Side-chain swaps in a minibinder against a Kribbella MarR family regulator

The target is a DNA-binding MarR family transcriptional regulator from Kribbella.

Target sequence: MNVAEELRYLILAIQREGNRLLAAELRPLGLTPSQAEVLRVLRDHGPLTLSALGGMLVCETGNSPSRLVDRLVTQGLVQRDTDPDDRRYLALSLTAEGKALSKRIVAAEDALHDAIDQLVAGQPVDETITTLRAVASAFPAGQALARRLAAQEG

Starting binder sequence: MTEEELEARIAELSEKMAETRRKEIQAFDDGDDEKTDEFQAQGKIFRAQSKEANDQLVAVRRAAQ

Predicted structure:
């Protein structure tokens, strides 16, 4: 097995297991990982237009998560408001129920992140992140992650 | 710090993070928003300390090569 083939399978194996574990943590909340990501992006960076939200999603394919947002609005977790500067744009934000649920999403994600910390203990994880960022920067999902990192307050 | 001291530090922080996570989930289930927020913030502090200890461990191991 050459380096490129091994890298491809390692990423696939880690992604599949990580997604399985996150989905299991979110299932009692009635949420998929993609739904949880939307709520987390709005928690951290809202209010956002649909286009801005879509540009920050890693789990969602494509640039417009309209069906996903529609479901979250129907569930009472996300609300749409007219942008006061441009009535053609709707601003998306969390409802009070969405904000409350987002705290439990943080706990579920942190449980996964705690498990990852255990697995990488003693490993040079920053070098791994540097390499993965360089590779991912060529693809839309990696560019979405870069936008989230750039938008962090602090 | 020595490699052994850093390994022990990381193990201790791992236990603290696991306990903090259990308390956070329990506080959420109890409807205690103030305690939930407190435990989330405490967990972030322990995670940052764990990251710093891990960076030092990697550096110590490389210096010993």
């Amino acid at each position: 097995m050459n380096v490129a083939e091994e890298l491809r399978y390692l990423i696939l194996a880690i992604q599949r297991e990580g997604n399985r574990l996150l989905a299991a943590e979110l299932r009692p909340l009635g949420l998929t990982p993609s739904q949880a990501e939307v709520l987390r992006v709005l928690r951290d960076h809202g209010p956002l237009t649909l286009s801005a939200l879509g540009g920050m999603l890693v789990c969602e394919t494509g640039n417009s998560p309209s069906r996903l947002v529609d479901r979250l609005v129907t569930q009472g977790l996300v609300q749409r408001d007219t942008d006061p500067d441009d009535r053609r744009y709707l601003a998306l934000s969390l409802t009070a129920e969405g904000k409350a649920l987002s705290k439990r999403i943080v706990a579920a994600e942190d449980a996964l992140h705690d498990a990852i910390d255990q697995l990488v203990a003693g490993q040079p994880v920053d070098e791994t992140i540097t390499t993965l960022r360089a590779v991912a920067s060529a693809f839309p999902a990696g560019q979405a992650l870069a936008r989230r990192l750039a938008a962090q307050e602090g | 710090m020595t490699e052994e001291e850093l390994e022990a530090r990381i193990a201790e922080l791992s236990e603290k993070m696991a306990e903090t996570r259990r308390k956070e989930i329990q506080a959420f289930d109890d409807g205690d928003d103030e305690k939930t927020d407190e435990f989330q913030a405490q967990g972030k502090i322990f995670r940052a300390q764990s990251k710093e200890a891990n960076d030092q461990l990697v550096a110590v191991r490389r210096a010993a090569q």

Nothing here has been tested at the bench, so all structures and effects on binding are computed.

The first candidate combines K51N and R62N in the binder's second helix, where Lys51 and Arg62 form salt bridges with the target's Asp126 and Glu127, respectively. Judged against the starting design, which is the initial parent sequence, the pair confers diminished predicted binding and is dropped. The model cannot place this binder reliably. Short, neutral asparagines probably cannot replace those charge pairs, though neither swap is tested alone.

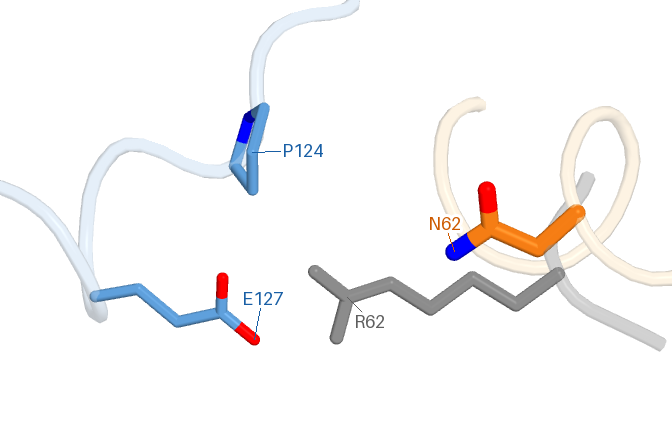
R62N near the target's Pro124 and Glu127, with the old side chain gray, the new one orange and target residues blue. In every panel, a dashed line is a polar contact in that particular model; some don't hold up in repeat predictions, and the text doesn't count them.

E24M changes a first-helix glutamate that rests against the target's Ala107, close to the like charge of Asp110. Predicted binding goes up, and the swap is kept. Met24 lies against the target's Lys103 as well as Ala107. The gain probably comes from removing repulsion while adding nonpolar contact.

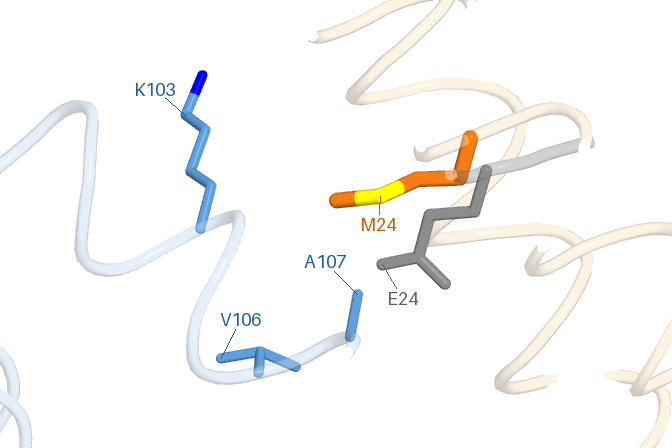
E24M beside the target's Lys103, Val106 and Ala107.

M17I replaces a first-helix methionine that now leans on the target's Asp114. Against the parent sequence, it is predicted to make a better binder, and it is carried forward. Ile17 keeps the contact, while the binder's Arg47 trades its salt bridge with the target's Asp117 for one with Asp110. The less flexible side chain may help settle this region.

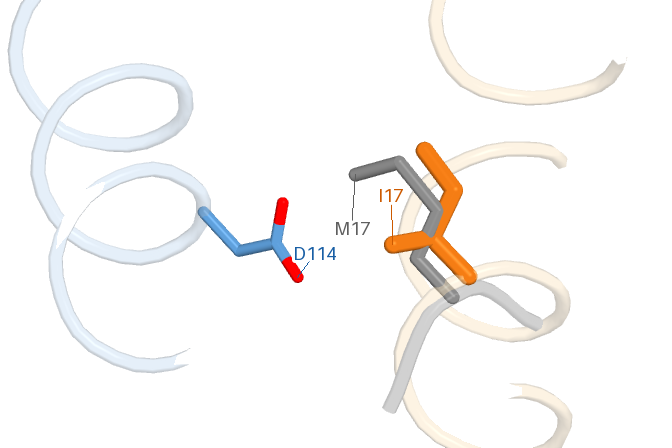
M17I beside the target's Asp114.

The next candidate joins S14A in the first helix with Q40L in the second. Ser14 hydrogen-bonds to the target's Gln118, while Gln40 only grazes Arg43, Lys103 and Val106. The pair appears beneficial to predicted binding, and both swaps are retained. Ala14 touches Gln118, and Leu40 nestles against Lys103 and Val106. Better nonpolar packing is a plausible cause, but the credit cannot be divided.

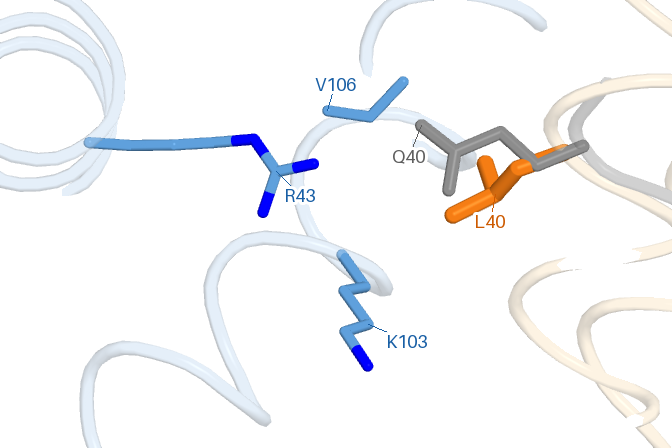
Q40L among the target's Arg43, Lys103 and Val106.

I25Q alters a first-helix isoleucine seated against the target's Arg104 and Ala107. I would call it a heavy loser for predicted binding, and the parent sequence stands. Gln25 scarcely reaches Arg104, and the binder's Met24 loses contact with the target's Lys103. A polar amide seems a poor partner for alanine's methyl group and arginine's hydrocarbon stem.

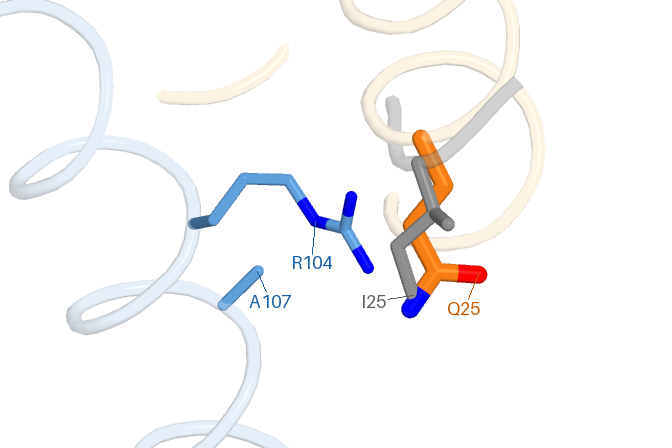
I25Q beside the target's Arg104 and Ala107.

R21Q replaces a first-helix arginine that lies along the target's Ala107, Asp110 and Ala111 and forms a salt bridge with Asp114. Per the model, it probably impairs recognition severely, so Arg21 stays. Gln21 touches Ala107 and hydrogen-bonds to its backbone, but the other contacts vanish. This acidic patch seems to need arginine's reach and charge.

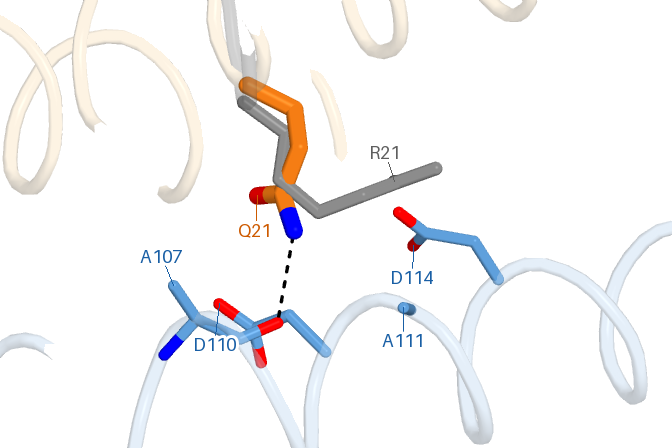
R21Q with the target's Ala107, Asp110, Ala111 and Asp114.

R21I changes the same arginine, this time alongside R47H in the second helix, where Arg47 forms salt bridges with the target's Asp110 and Asp114. Judged against the parent sequence, the pair confers greatly diminished predicted binding and is discarded. No dependable arrangement of the complex emerges. Isoleucine is uncharged and histidine mostly so, which probably leaves the aspartates without partners.

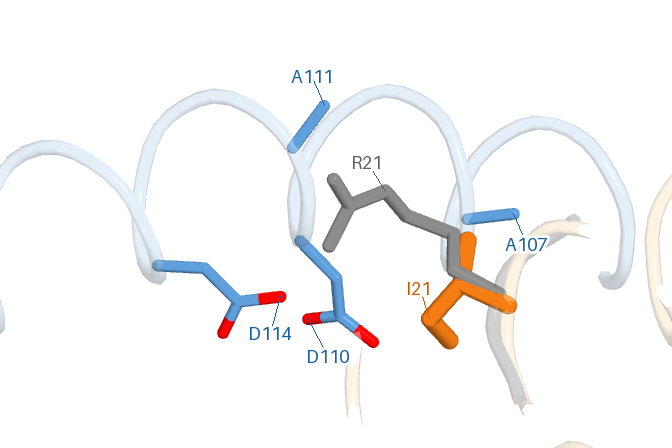
R21I, laid onto the parent's pose, with the target's Ala107, Asp110, Ala111 and Asp114.

R47V and N54R come together in the second helix. Arg47 pairs with the target's Asp110 and Asp114, while Asn54 touches Ala121 and hydrogen-bonds to the backbone of Gly122. Predicted binding goes sharply down, and neither swap is kept. The binder's placement becomes uncertain. Valine cannot supply the lost salt bridges, a likely cause, although this candidate cannot separate the two swaps.

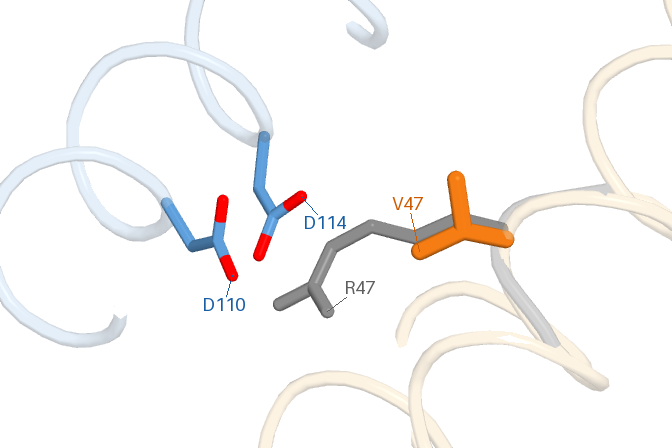
R47V, laid onto the parent's pose, with the target's Asp110 and Asp114.

M24E restores the original glutamate where Met24 contacts the target's Lys103 and Ala107, and R62M replaces the arginine paired with Glu127. The combination is predicted to leave a far poorer binder than the parent sequence, which is retained. Both new side chains merely brush their former partners. Weaker packing and a lost salt bridge probably both contribute.

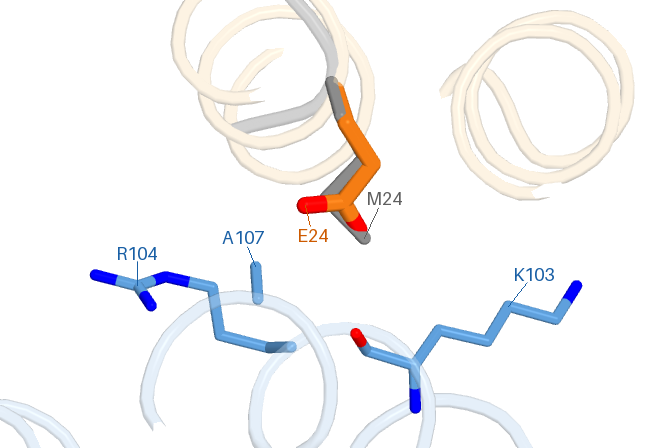
M24E near the target's Lys103, Arg104 and Ala107.

R21L and R62Y replace the binder arginines that pair with the target's Asp114 and Glu127, respectively. Together they appear highly detrimental to predicted binding and are set aside. The model finds no trustworthy docking. Leucine, like glutamine and isoleucine before it, lacks the charge that position 21 seems to need, though the tyrosine may add to the loss.

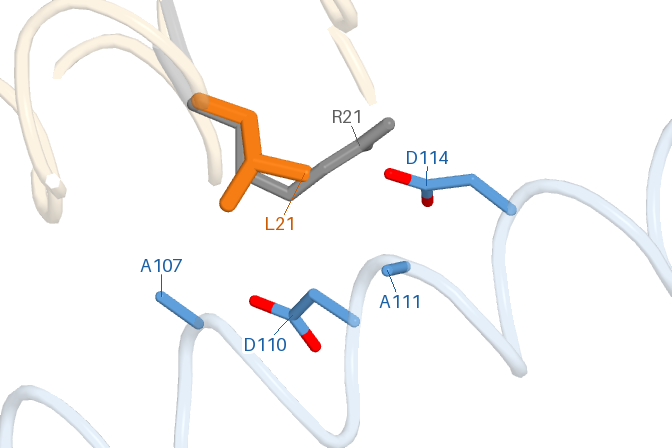
R21L, laid onto the parent's pose, with the target's Ala107, Asp110, Ala111 and Asp114.

D55Q changes a second-helix aspartate that sits near the like charge of the target's Asp126. I would call it roughly neutral for predicted binding, and the parent sequence is unchanged. Gln55 hydrogen-bonds to Asp126, but the binder's Lys51 loses its salt bridge to that residue. The gain and the loss may simply cancel.

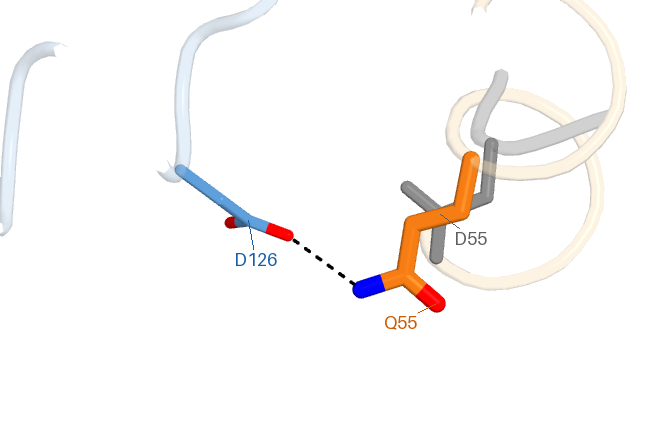
D55Q beside the target's Asp126.

L40W enlarges the binder residue that fits against the target's Lys103 and Val106. Per the model, it probably impairs recognition severely, and Leu40 remains. The complex no longer takes a well-defined form. Tryptophan's rigid double ring is probably too bulky for the space leucine fills.

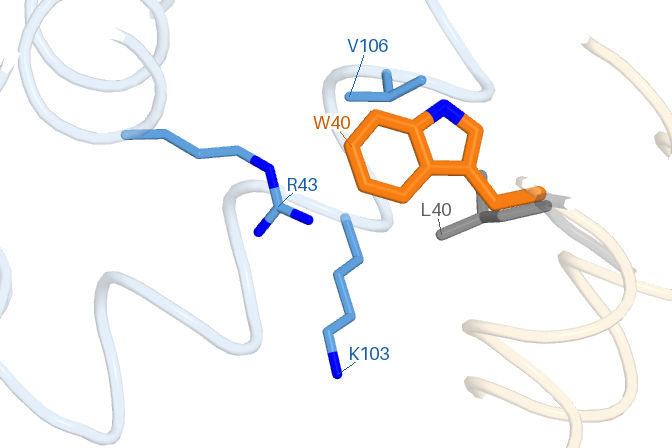
L40W among the target's Arg43, Lys103 and Val106.

F46L alters a second-helix phenylalanine that has no consistent contact with the target. Judged against the parent sequence, it confers improved predicted binding and is adopted. Leu46 makes no lasting contact either, so the interface does not explain the gain. An effect on the binder's own helix packing is one possibility.

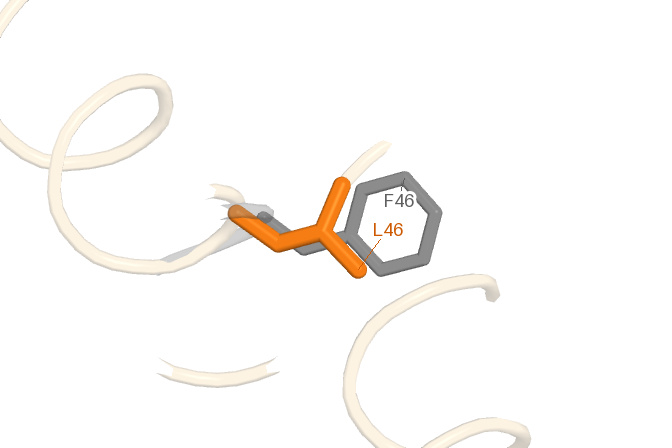
F46L, with no target residue close enough to be drawn.

R61F replaces a second-helix arginine that hydrogen-bonds to the backbone of Gly122 in a target loop. Predicted binding falls steeply, and the swap is rejected. The model cannot settle on a binding position. Phenylalanine cannot donate that hydrogen bond, and its ring may also fit badly beside the loop.

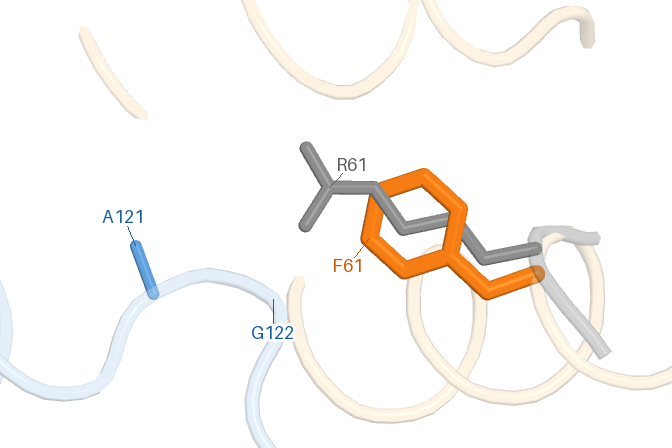
R61F near the target's Ala121 and Gly122.

I25Y is paired with D37T. Ile25 rests against the target's Arg104 and Ala107, while Asp37, in the second helix, forms a salt bridge with Lys103. The pair is predicted to leave a much poorer binder and is not retained. Tyr25 keeps isoleucine's contacts and adds a hydrogen bond to the target's Glu25, and Thr37 hydrogen-bonds to Lys103. However, the binder's Arg21 loses its packing against the target's Ala107 and Asp110. The larger ring may disturb that neighbor, though the threonine could share the blame.

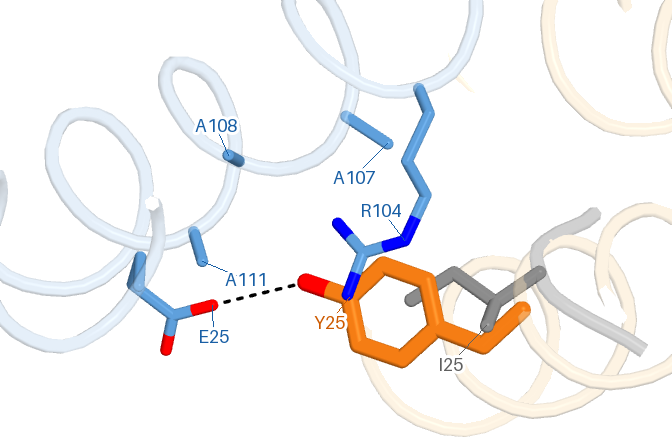
I25Y with the target's Glu25, Arg104, Ala107, Ala108 and Ala111.

F28N changes a first-helix phenylalanine that covers the target's Leu101 and Arg104. It appears strongly detrimental to predicted binding, so Phe28 stays. Asn28 hydrogen-bonds to the backbone of the target's Ala100 but gives up the ring's contacts. That bond probably cannot repay the loss of a broad nonpolar surface.

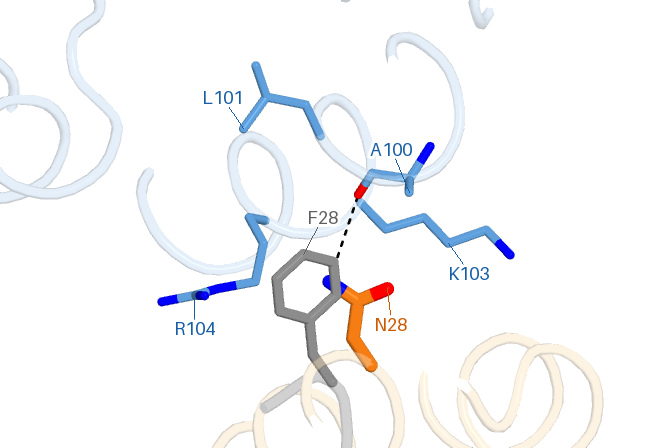
F28N with the target's Ala100, Leu101, Lys103 and Arg104.

M24I accompanies N54R. Met24 contacts the target's Lys103 and Ala107, while Asn54 meets Ala121 and the backbone of Gly122. I would call the pair a winner for predicted binding, and both swaps enter the parent sequence. Ile24 holds on to Ala107, and Arg54 lies along Ala121 and forms a salt bridge with Asp117. The binder's Asp33 also pairs with the target's Lys103, while Arg61 loses its hydrogen bond, which suggests that bond is dispensable. The new charge pairs may explain the gain, though neither swap is isolated. Arg54's acceptance here also points to R47V as the likelier cause of the earlier loss.

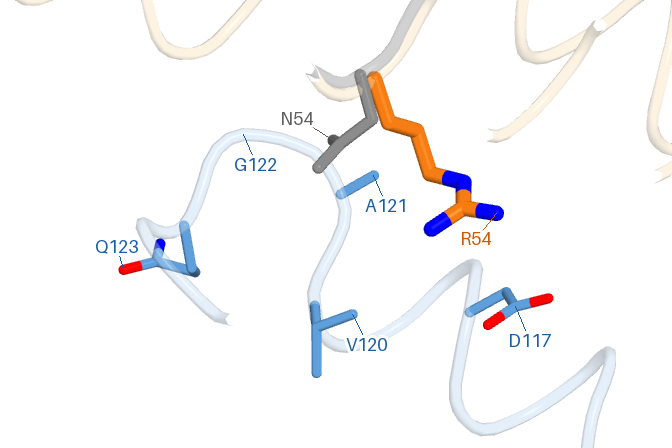
N54R with the target's Asp117, Val120, Ala121, Gly122 and Gln123.

L40F and R62M change the leucine beside the target's Lys103 and Val106 and the arginine paired with Glu127. Per the model, they probably impair recognition, and neither is kept. Phe40 preserves leucine's contacts, but Met62 has no stable partner, and the binder's Asp33 and Thr36 lose hold of the target's Lys103. Crowding by the ring and the missing salt bridge could each be responsible.

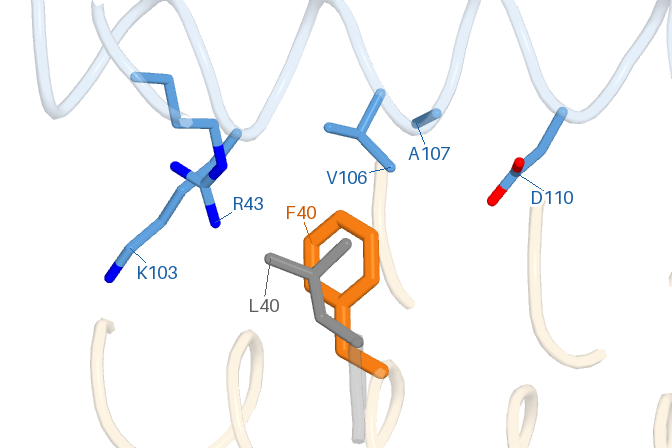
L40F with the target's Arg43, Lys103, Val106, Ala107 and Asp110.

The best design overall carries S14A, M17I, M24I, Q40L, F46L and N54R. It is predicted to bind far better than the starting design, and its interface is modelled with confidence.

Final binder sequence: MTEEELEARIAELAEKIAETRRKIIQAFDDGDDEKTDEFLAQGKILRAQSKEARDQLVAVRRAAQ

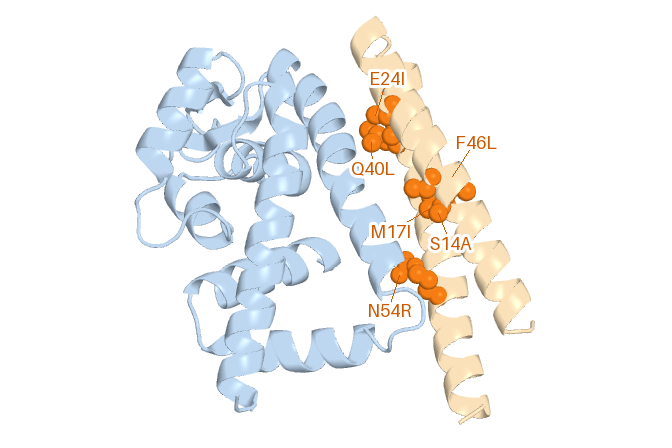
The final complex, with the target pale blue, the binder pale orange and side chains that differ from the start as orange spheres.

Against this target, the predictions favor nonpolar side chains along the stretch from Leu101 to Ala107. On the binder, this means isoleucine or methionine at 24, isoleucine at 25, phenylalanine at 28 and leucine at 40, with Asp33 and Asp37 nearby to pair with the target's Lys103. Isoleucine at 17 and leucine at 46 are also favored, for less evident reasons.

The target's acidic residues appear to want long, positive partners. The binder's Arg21 and Arg47 serve the patch formed by Asp110 and Asp114, while Arg54 meets Asp117, Lys51 meets Asp126 and Arg62 meets Glu127. Of these binder positions, only 21 is swapped alone, so the case for the others is less direct.

The predictions argue against removing those positive charges, placing an acid at 24, putting polar amides at 25 or 28, or introducing tryptophan at 40 or phenylalanine at 61. They also suggest that a new hydrogen bond is a poor trade here when it costs established packing.